The starting design, an 85-residue minibinder, lays its third strand alongside a strand of a Bacteroidota thiamine-binding protein, pairing backbone to backbone. The following loop and strand rest against a target helix.

Target: MKINAAIQLLPLKTNEDRYSVVDKAIDLINKSGLNYKVCPFETVVEGEPDAVYKLIQQIQIEILKNGCDELILNIKIHAANRDLTFQEKLEKY

Starting binder: GRSRWISTIPNLGVFIEIIVDDGEIIINIQTIARRDGKPPRNEPITITIVADDDVYTFTFPDGSADKSIIFDIRDGTLRVIRLSQ

Every structure and binding outcome here is a computer prediction, not a measurement. Residues belong to the binder unless marked as the target's.

## Mutant 1: Gln30Trp + Pro44Glu

Gln30 touches target Ile72 and hydrogen-bonds to target Asn74, while loop residue Pro44 rests on target Ile61. In this binder, the pair is predicted to impair binding severely. No reliable pose emerges, so contacts cannot say why. The starting design stays.

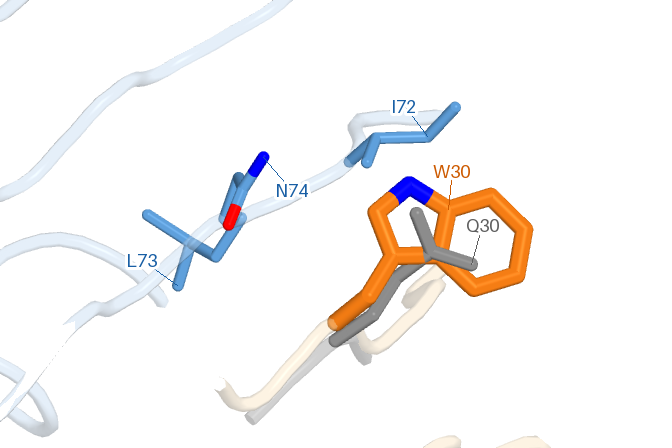
Gln30Trp near target Ile72 and Asn74, with the old side chain gray, the new orange and target residues blue. These views use one predicted model apiece and draw its polar contacts as dashes; the text goes by what most predictions agree on, which may be fewer bonds.

## Mutant 2: Ile45Gly + Thr46Ile

In the loop, Ile45 grazes target Gln60 and Thr46 hydrogen-bonds to target Gln57. Together these mutations produce a predicted gain in binding and become the running best. Gly45 makes no lasting contact, but Ile46 nestles against target Gln60, Ile61 and Leu64, and Ile47 gains a backbone hydrogen bond to target Gln60. Covering this largely hydrophobic helix patch probably helps.

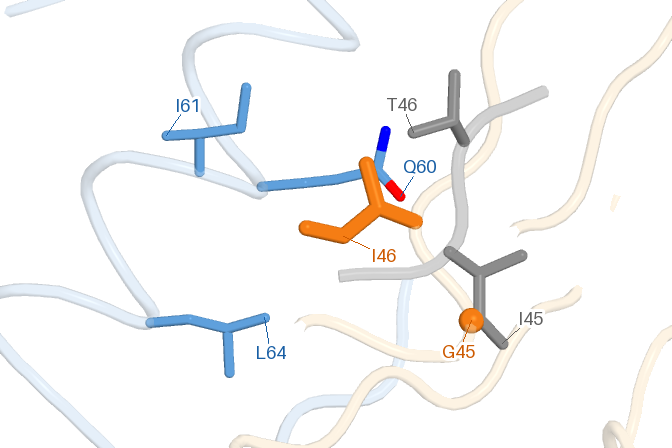
Thr46Ile + Ile45Gly by target Gln60, Ile61 and Leu64, the old binder overlaid on the new pose.

## Mutant 3: Ile46Thr + Ile69Val

Ile46 covers that patch, while Ile69, in the sixth strand, has no stable target contact. The predicted effect on binding is a reduction, so both are dropped. Thr46 only brushes target Gln57, Ile47 loses its hydrogen bond, and Val69 stays uninvolved, making position 46 the likelier cause.

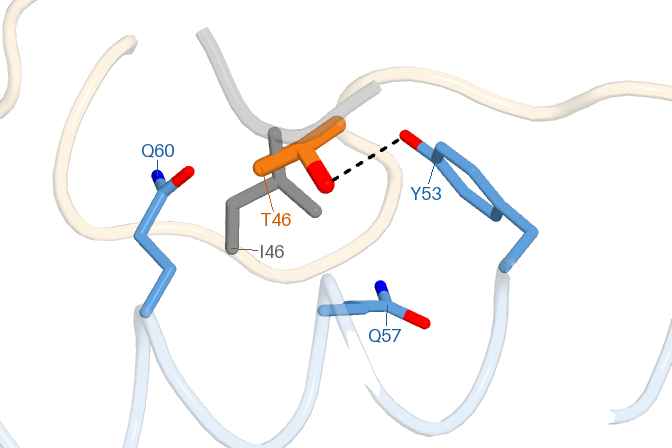
Ile46Thr near target Tyr53, Gln57 and Gln60, the old binder overlaid on the new pose.

## Mutant 4: Gly45Pro + Ile47Leu

Gly45 is essentially free of the target, and Ile47's backbone bonds to target Gln60. The pair is a predicted improvement for binding and is carried forward. Leu47 keeps the bond, Pro45 adds no lasting contact, and Ile46 now also reaches target Gln57. Proline may stiffen the loop, though neither mutation is tested alone.

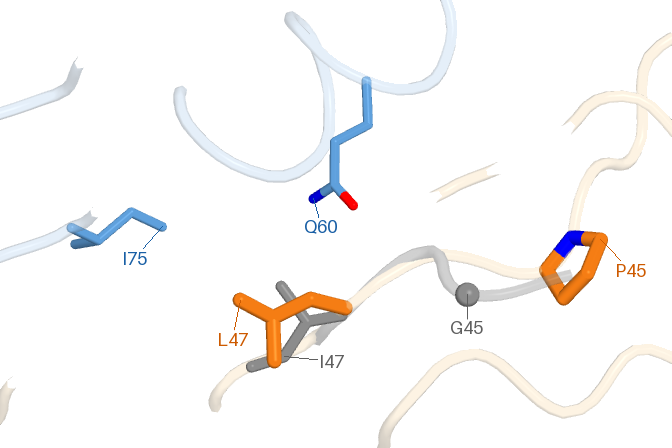
Ile47Leu + Gly45Pro with target Gln60 and Ile75.

## Mutant 5: Glu24Lys + Ile32Arg + Ile46Lys

On the pairing strand, Glu24 hydrogen-bonds to target His78 and salt-bridges target Arg82, while Ile32 touches target Glu70. Ile46 lies on the helix. With these mutations, the binder is predicted to grip far worse, and none is kept. The pose shifts. Arg32 forms a salt bridge with target Glu70, but losing the Glu24 bridge and Ile46's packing probably outweighs it.

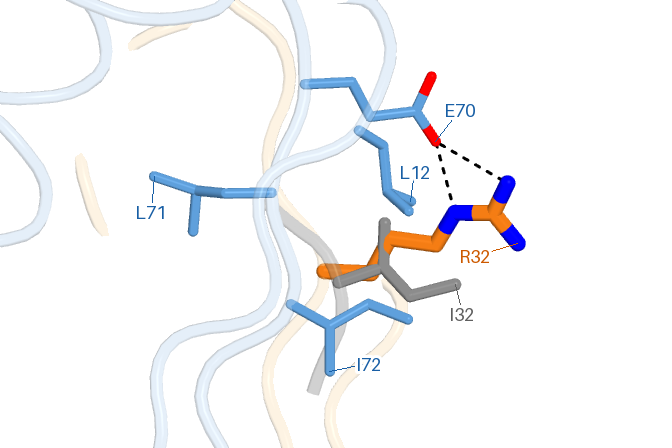
Ile32Arg beside target Glu70 and Ile72.

## Mutant 6: Glu24Arg + Asn28Tyr

Glu24 pairs with target Arg82, and Asn28, further along the strand, touches target Lys76. These mutations sharply impair predicted binding and are discarded. There is no dependable pose, although repulsion between Arg24 and target Arg82 is plausible.

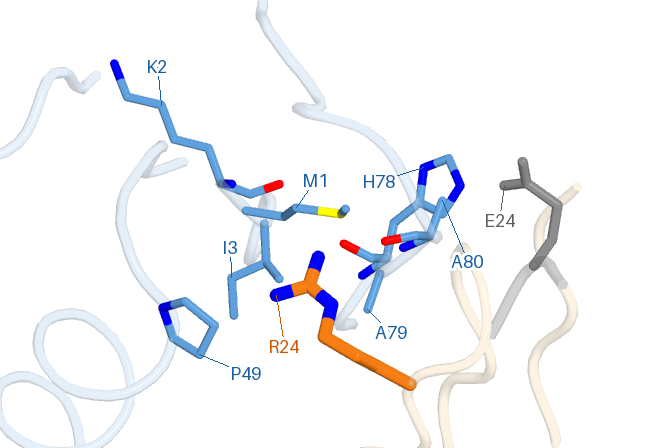
Glu24Arg near target His78 and Ala80, the mutant overlaid on the earlier pose.

## Mutant 7: Asn28Trp + Ile32Glu

Asn28 meets target Lys76, and Ile32 meets target Glu70. The pair produces essentially no net change in predicted binding, so the running best stands. Trp28 merely skims the target strand. Glu32 sits near the like-charged target Glu70, apparently at little cost unless Trp28 compensates.

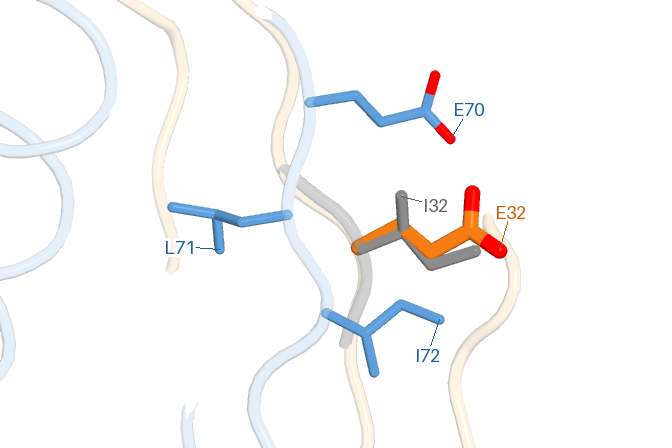
Ile32Glu with target Glu70, Leu71 and Ile72.

## Mutant 8: Ile26Asp + Ile32Glu

Strand residues Ile26 and Ile32 lean on target His78 and Glu70, respectively. Against the running best, the predicted effect is a large reduction in binding, and neither is kept. Asp26 hardly reaches the target, while Glu32 touches target Ile72. Since mutant 7 tolerates Glu32, suspicion falls on Asp26, which sheds hydrophobic contact and suits strands poorly.

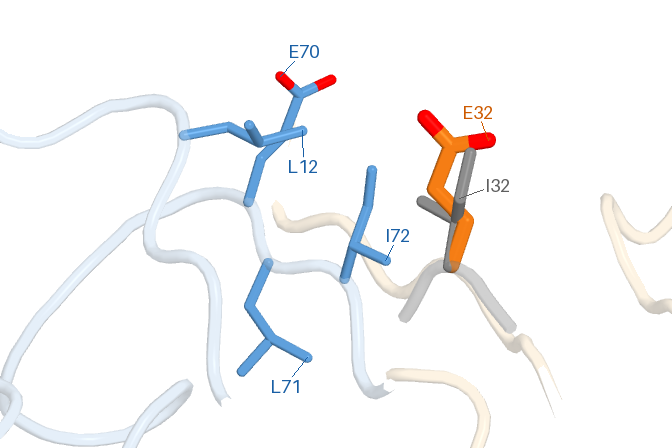
Ile32Glu amid target Leu12, Glu70 and Ile72.

## Mutant 9: Ile29Leu + Thr31Lys

Mid-strand, Ile29 and Thr31 pair their backbones with target Ile75 and Leu73. This combination is a major predicted setback and is dropped. The pairing survives and Leu29 touches target Ile75, but Gln30, Ile32 and Ile46 each lose some packing. Removing beta-branched residues, which favor strands, may unsettle this segment.

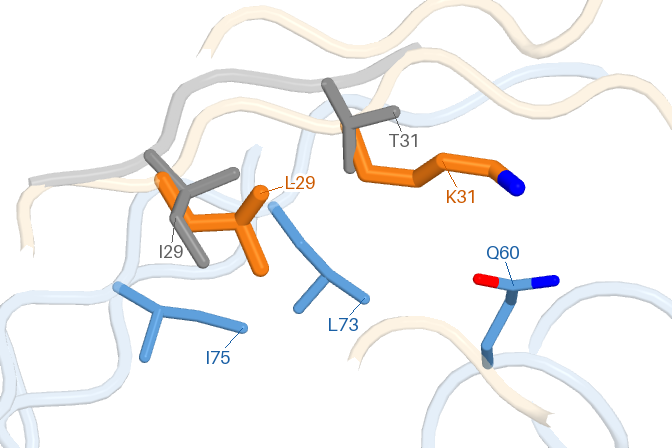
Ile29Leu + Thr31Lys with target Gln60, Leu73 and Ile75.

## Mutant 10: Arg35Ala + Ser64Asp + Ser68Ala

Just past the strand, Arg35 lies against target Asp69 and bonds to its backbone. Ser64 (a loop) and Ser68 (the sixth strand) have no stable target contact. With all three mutations, the binder is predicted to grip better and becomes the running best.

Ala35 keeps those contacts and adds target Leu64. Thr48 gains a hydrogen bond to target Gln57, which Ile46 releases, and Asn28 leaves target Lys76. Alanine may fit this corner better, but Asp64 and Ala68 could contribute indirectly.

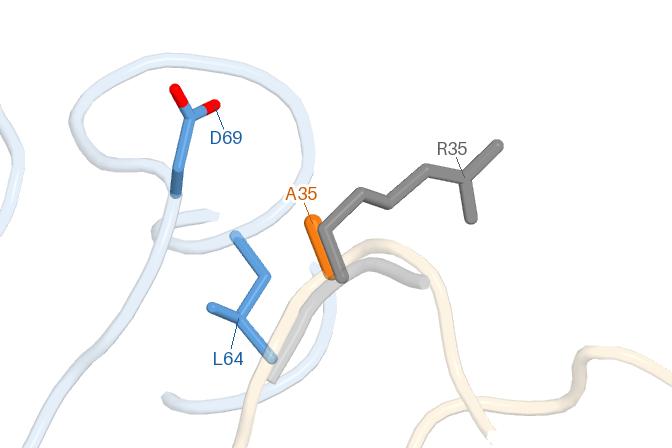
Arg35Ala beside target Leu64 and Asp69.

## Mutant 11: Glu24Lys + Leu47Phe + Ala51Gly

Glu24 engages target His78, Ala80 and Arg82, Leu47 bonds to target Gln60, and fourth-strand Ala51 grazes target Tyr53. The trio greatly impairs predicted binding and is discarded. No trustworthy pose results. Charge reversal at position 24 is again a suspect, though never isolated.

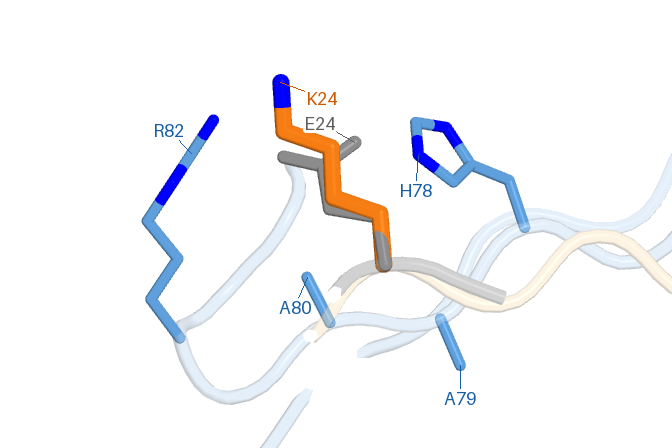
Glu24Lys with target His78, Ala80 and Arg82.

## Mutant 12: Ile27Phe + Pro44Leu

Ile27 pairs its backbone with target Ile77, and Pro44 brushes target Leu64. These mutations produce a large predicted loss in binding and are dropped. Phe27 adds packing against target Ile77, and Leu44 against target Ile61 and Leu64, yet Ala35 and Thr48 lose their helix contacts. The extra bulk may displace better interactions.

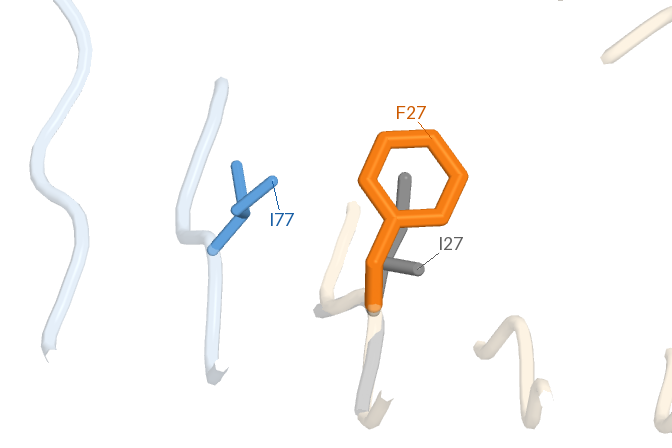
Ile27Phe beside target Ile77.

## Mutant 13: Gly23Ser + Ala33Thr

Loop residue Gly23 skims target Ala80 and Asn81, while Ala33 pairs with target Leu71. The predicted effect on binding is about neutral, leaving the running best unchanged. Ser23 now touches target Asn81 and Thr33 reaches target Leu64, without evident benefit.

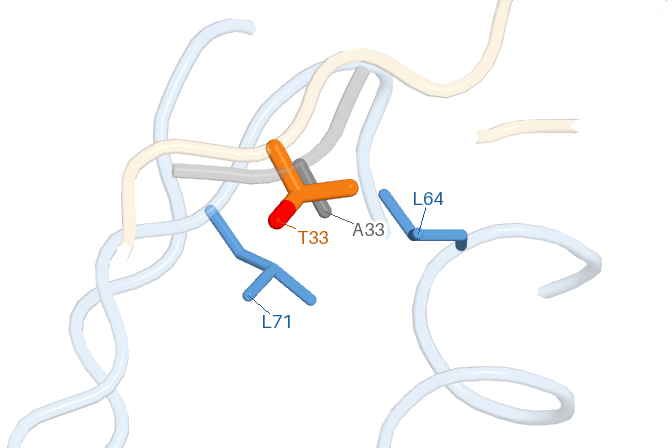
Ala33Thr with target Leu64 and Leu71.

## Mutant 14: Ile26Thr + Ala35Arg + Ile46Thr

Ile26 contacts target Lys76 and His78, Ala35 contacts target Leu64 and Asp69, and Ile46 covers the helix patch. The set is a severe predicted setback and is not kept. Arg35 gains hydrogen bonds and a salt bridge to target Asp69. However, Thr26 loses target His78, Thr46 retreats to target Gln57, and Leu47's hydrogen bond disappears, which probably matters more.

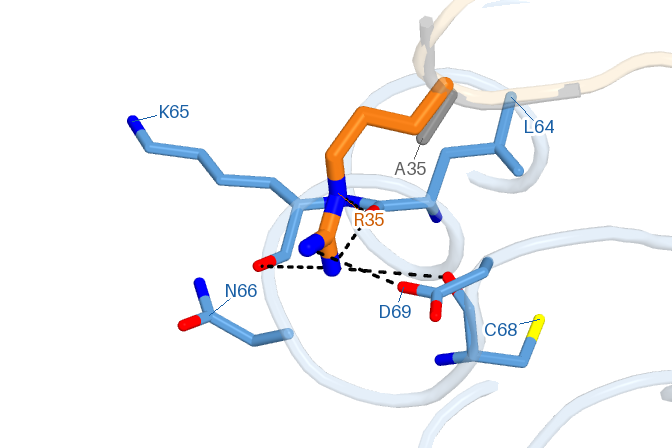
Ala35Arg near target Leu64, Cys68 and Asp69.

## Mutant 15: Ile25Leu + Ile29Phe

Ile25 and Ile29 pair their backbones with target Ala79 and Ile75. With these mutations, the modelled grip is far worse, so the running best stays. Both new side chains touch their partners, but Ile46 loses target Ile61, and Leu47 and Thr48 lose their hydrogen bonds. The larger Phe29 may nudge the loop out of place.

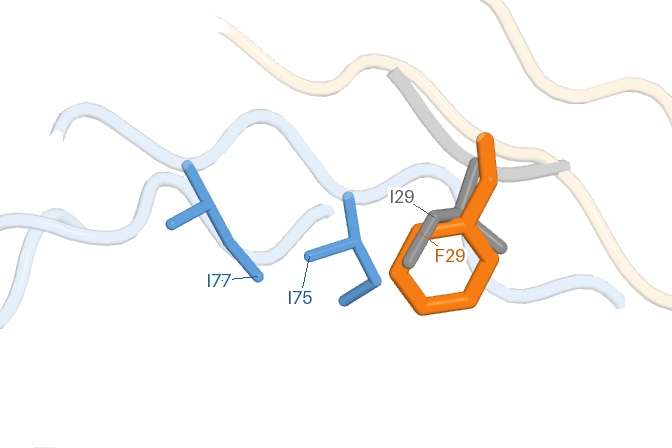
Ile29Phe beside target Ile75 and Ile77.

## Mutant 16: Leu12Pro + Ile46Thr

Loop residue Leu12 has no lasting target contact, while Ile46 rests on target Gln60, Ile61 and Leu64. The pair strongly impairs predicted binding and is discarded, with no reliable pose to inspect. Thr46 presumably forfeits helix packing, and Pro12 might also strain the fold.

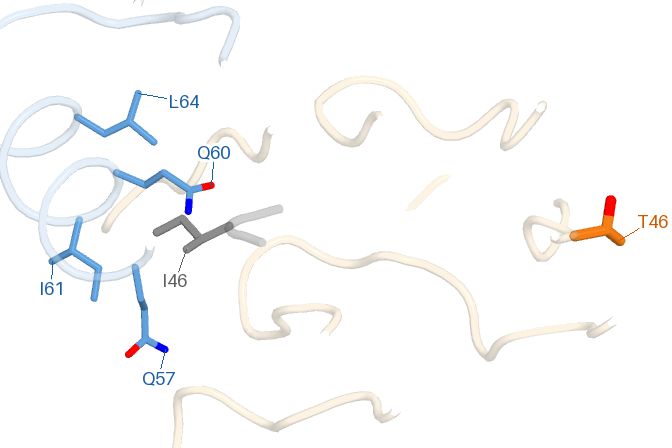
Ile46Thr near target Gln60, Ile61 and Leu64, the mutant overlaid on the earlier pose.

## Mutant 17: Ile25Phe + Arg34Lys + Leu47Tyr

Ile25 pairs with target Ala79, Arg34 touches target Glu70, and Leu47 bonds to target Gln60. The three produce a large predicted loss in binding and are dropped. Phe25 and Lys34 keep their partners, but Tyr47 switches to target Tyr53, and Ala35 and Ile46 lose some helix packing. The aromatic rings may reposition the loop.

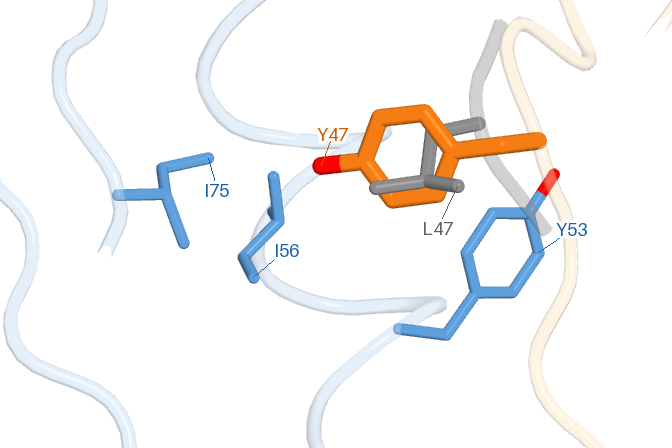
Leu47Tyr with target Tyr53, Ile56 and Ile75, the old binder overlaid on the new pose.

## What the predictions favor

Mutant 10 is the overall best, predicted to bind far better than the start. It carries Arg35Ala + Ile45Pro + Thr46Ile + Ile47Leu + Ser64Asp + Ser68Ala.

Final binder: GRSRWISTIPNLGVFIEIIVDDGEIIINIQTIARADGKPPRNEPPILTIVADDDVYTFTFPDGDADKAIIFDIRDGTLRVIRLSQ

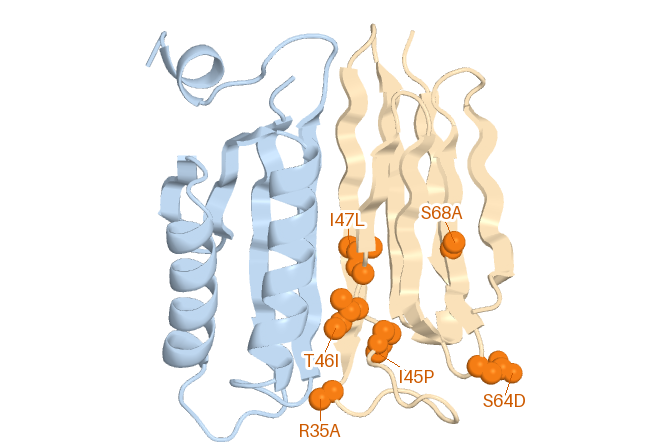
The final complex, with the target pale blue, the binder pale orange and side chains changed from the start as orange spheres.

The predictions favor a binder whose residues 25 to 35 pair backbones with the target from Ala79 back to Asp69. Along that strand they favor an acid at 24 facing target Arg82, a hydrophobic side chain at 26, and beta-branched residues at 25, 27, 29 and 31. Gln30 supplies a hydrogen bond, and alanine suffices at 35. Against the helix, they favor hydrophobic Ile46 on target Ile61 and Leu64, supported by hydrogen bonds from Leu47's backbone and Thr48.

The cautions are inferred from combined mutations: avoid positive charge at 24, polar residues at 26 or 46, and aromatic bulk at 25, 27, 29 or 47. New contacts are unlikely to pay if they cost the loop its seat on the helix.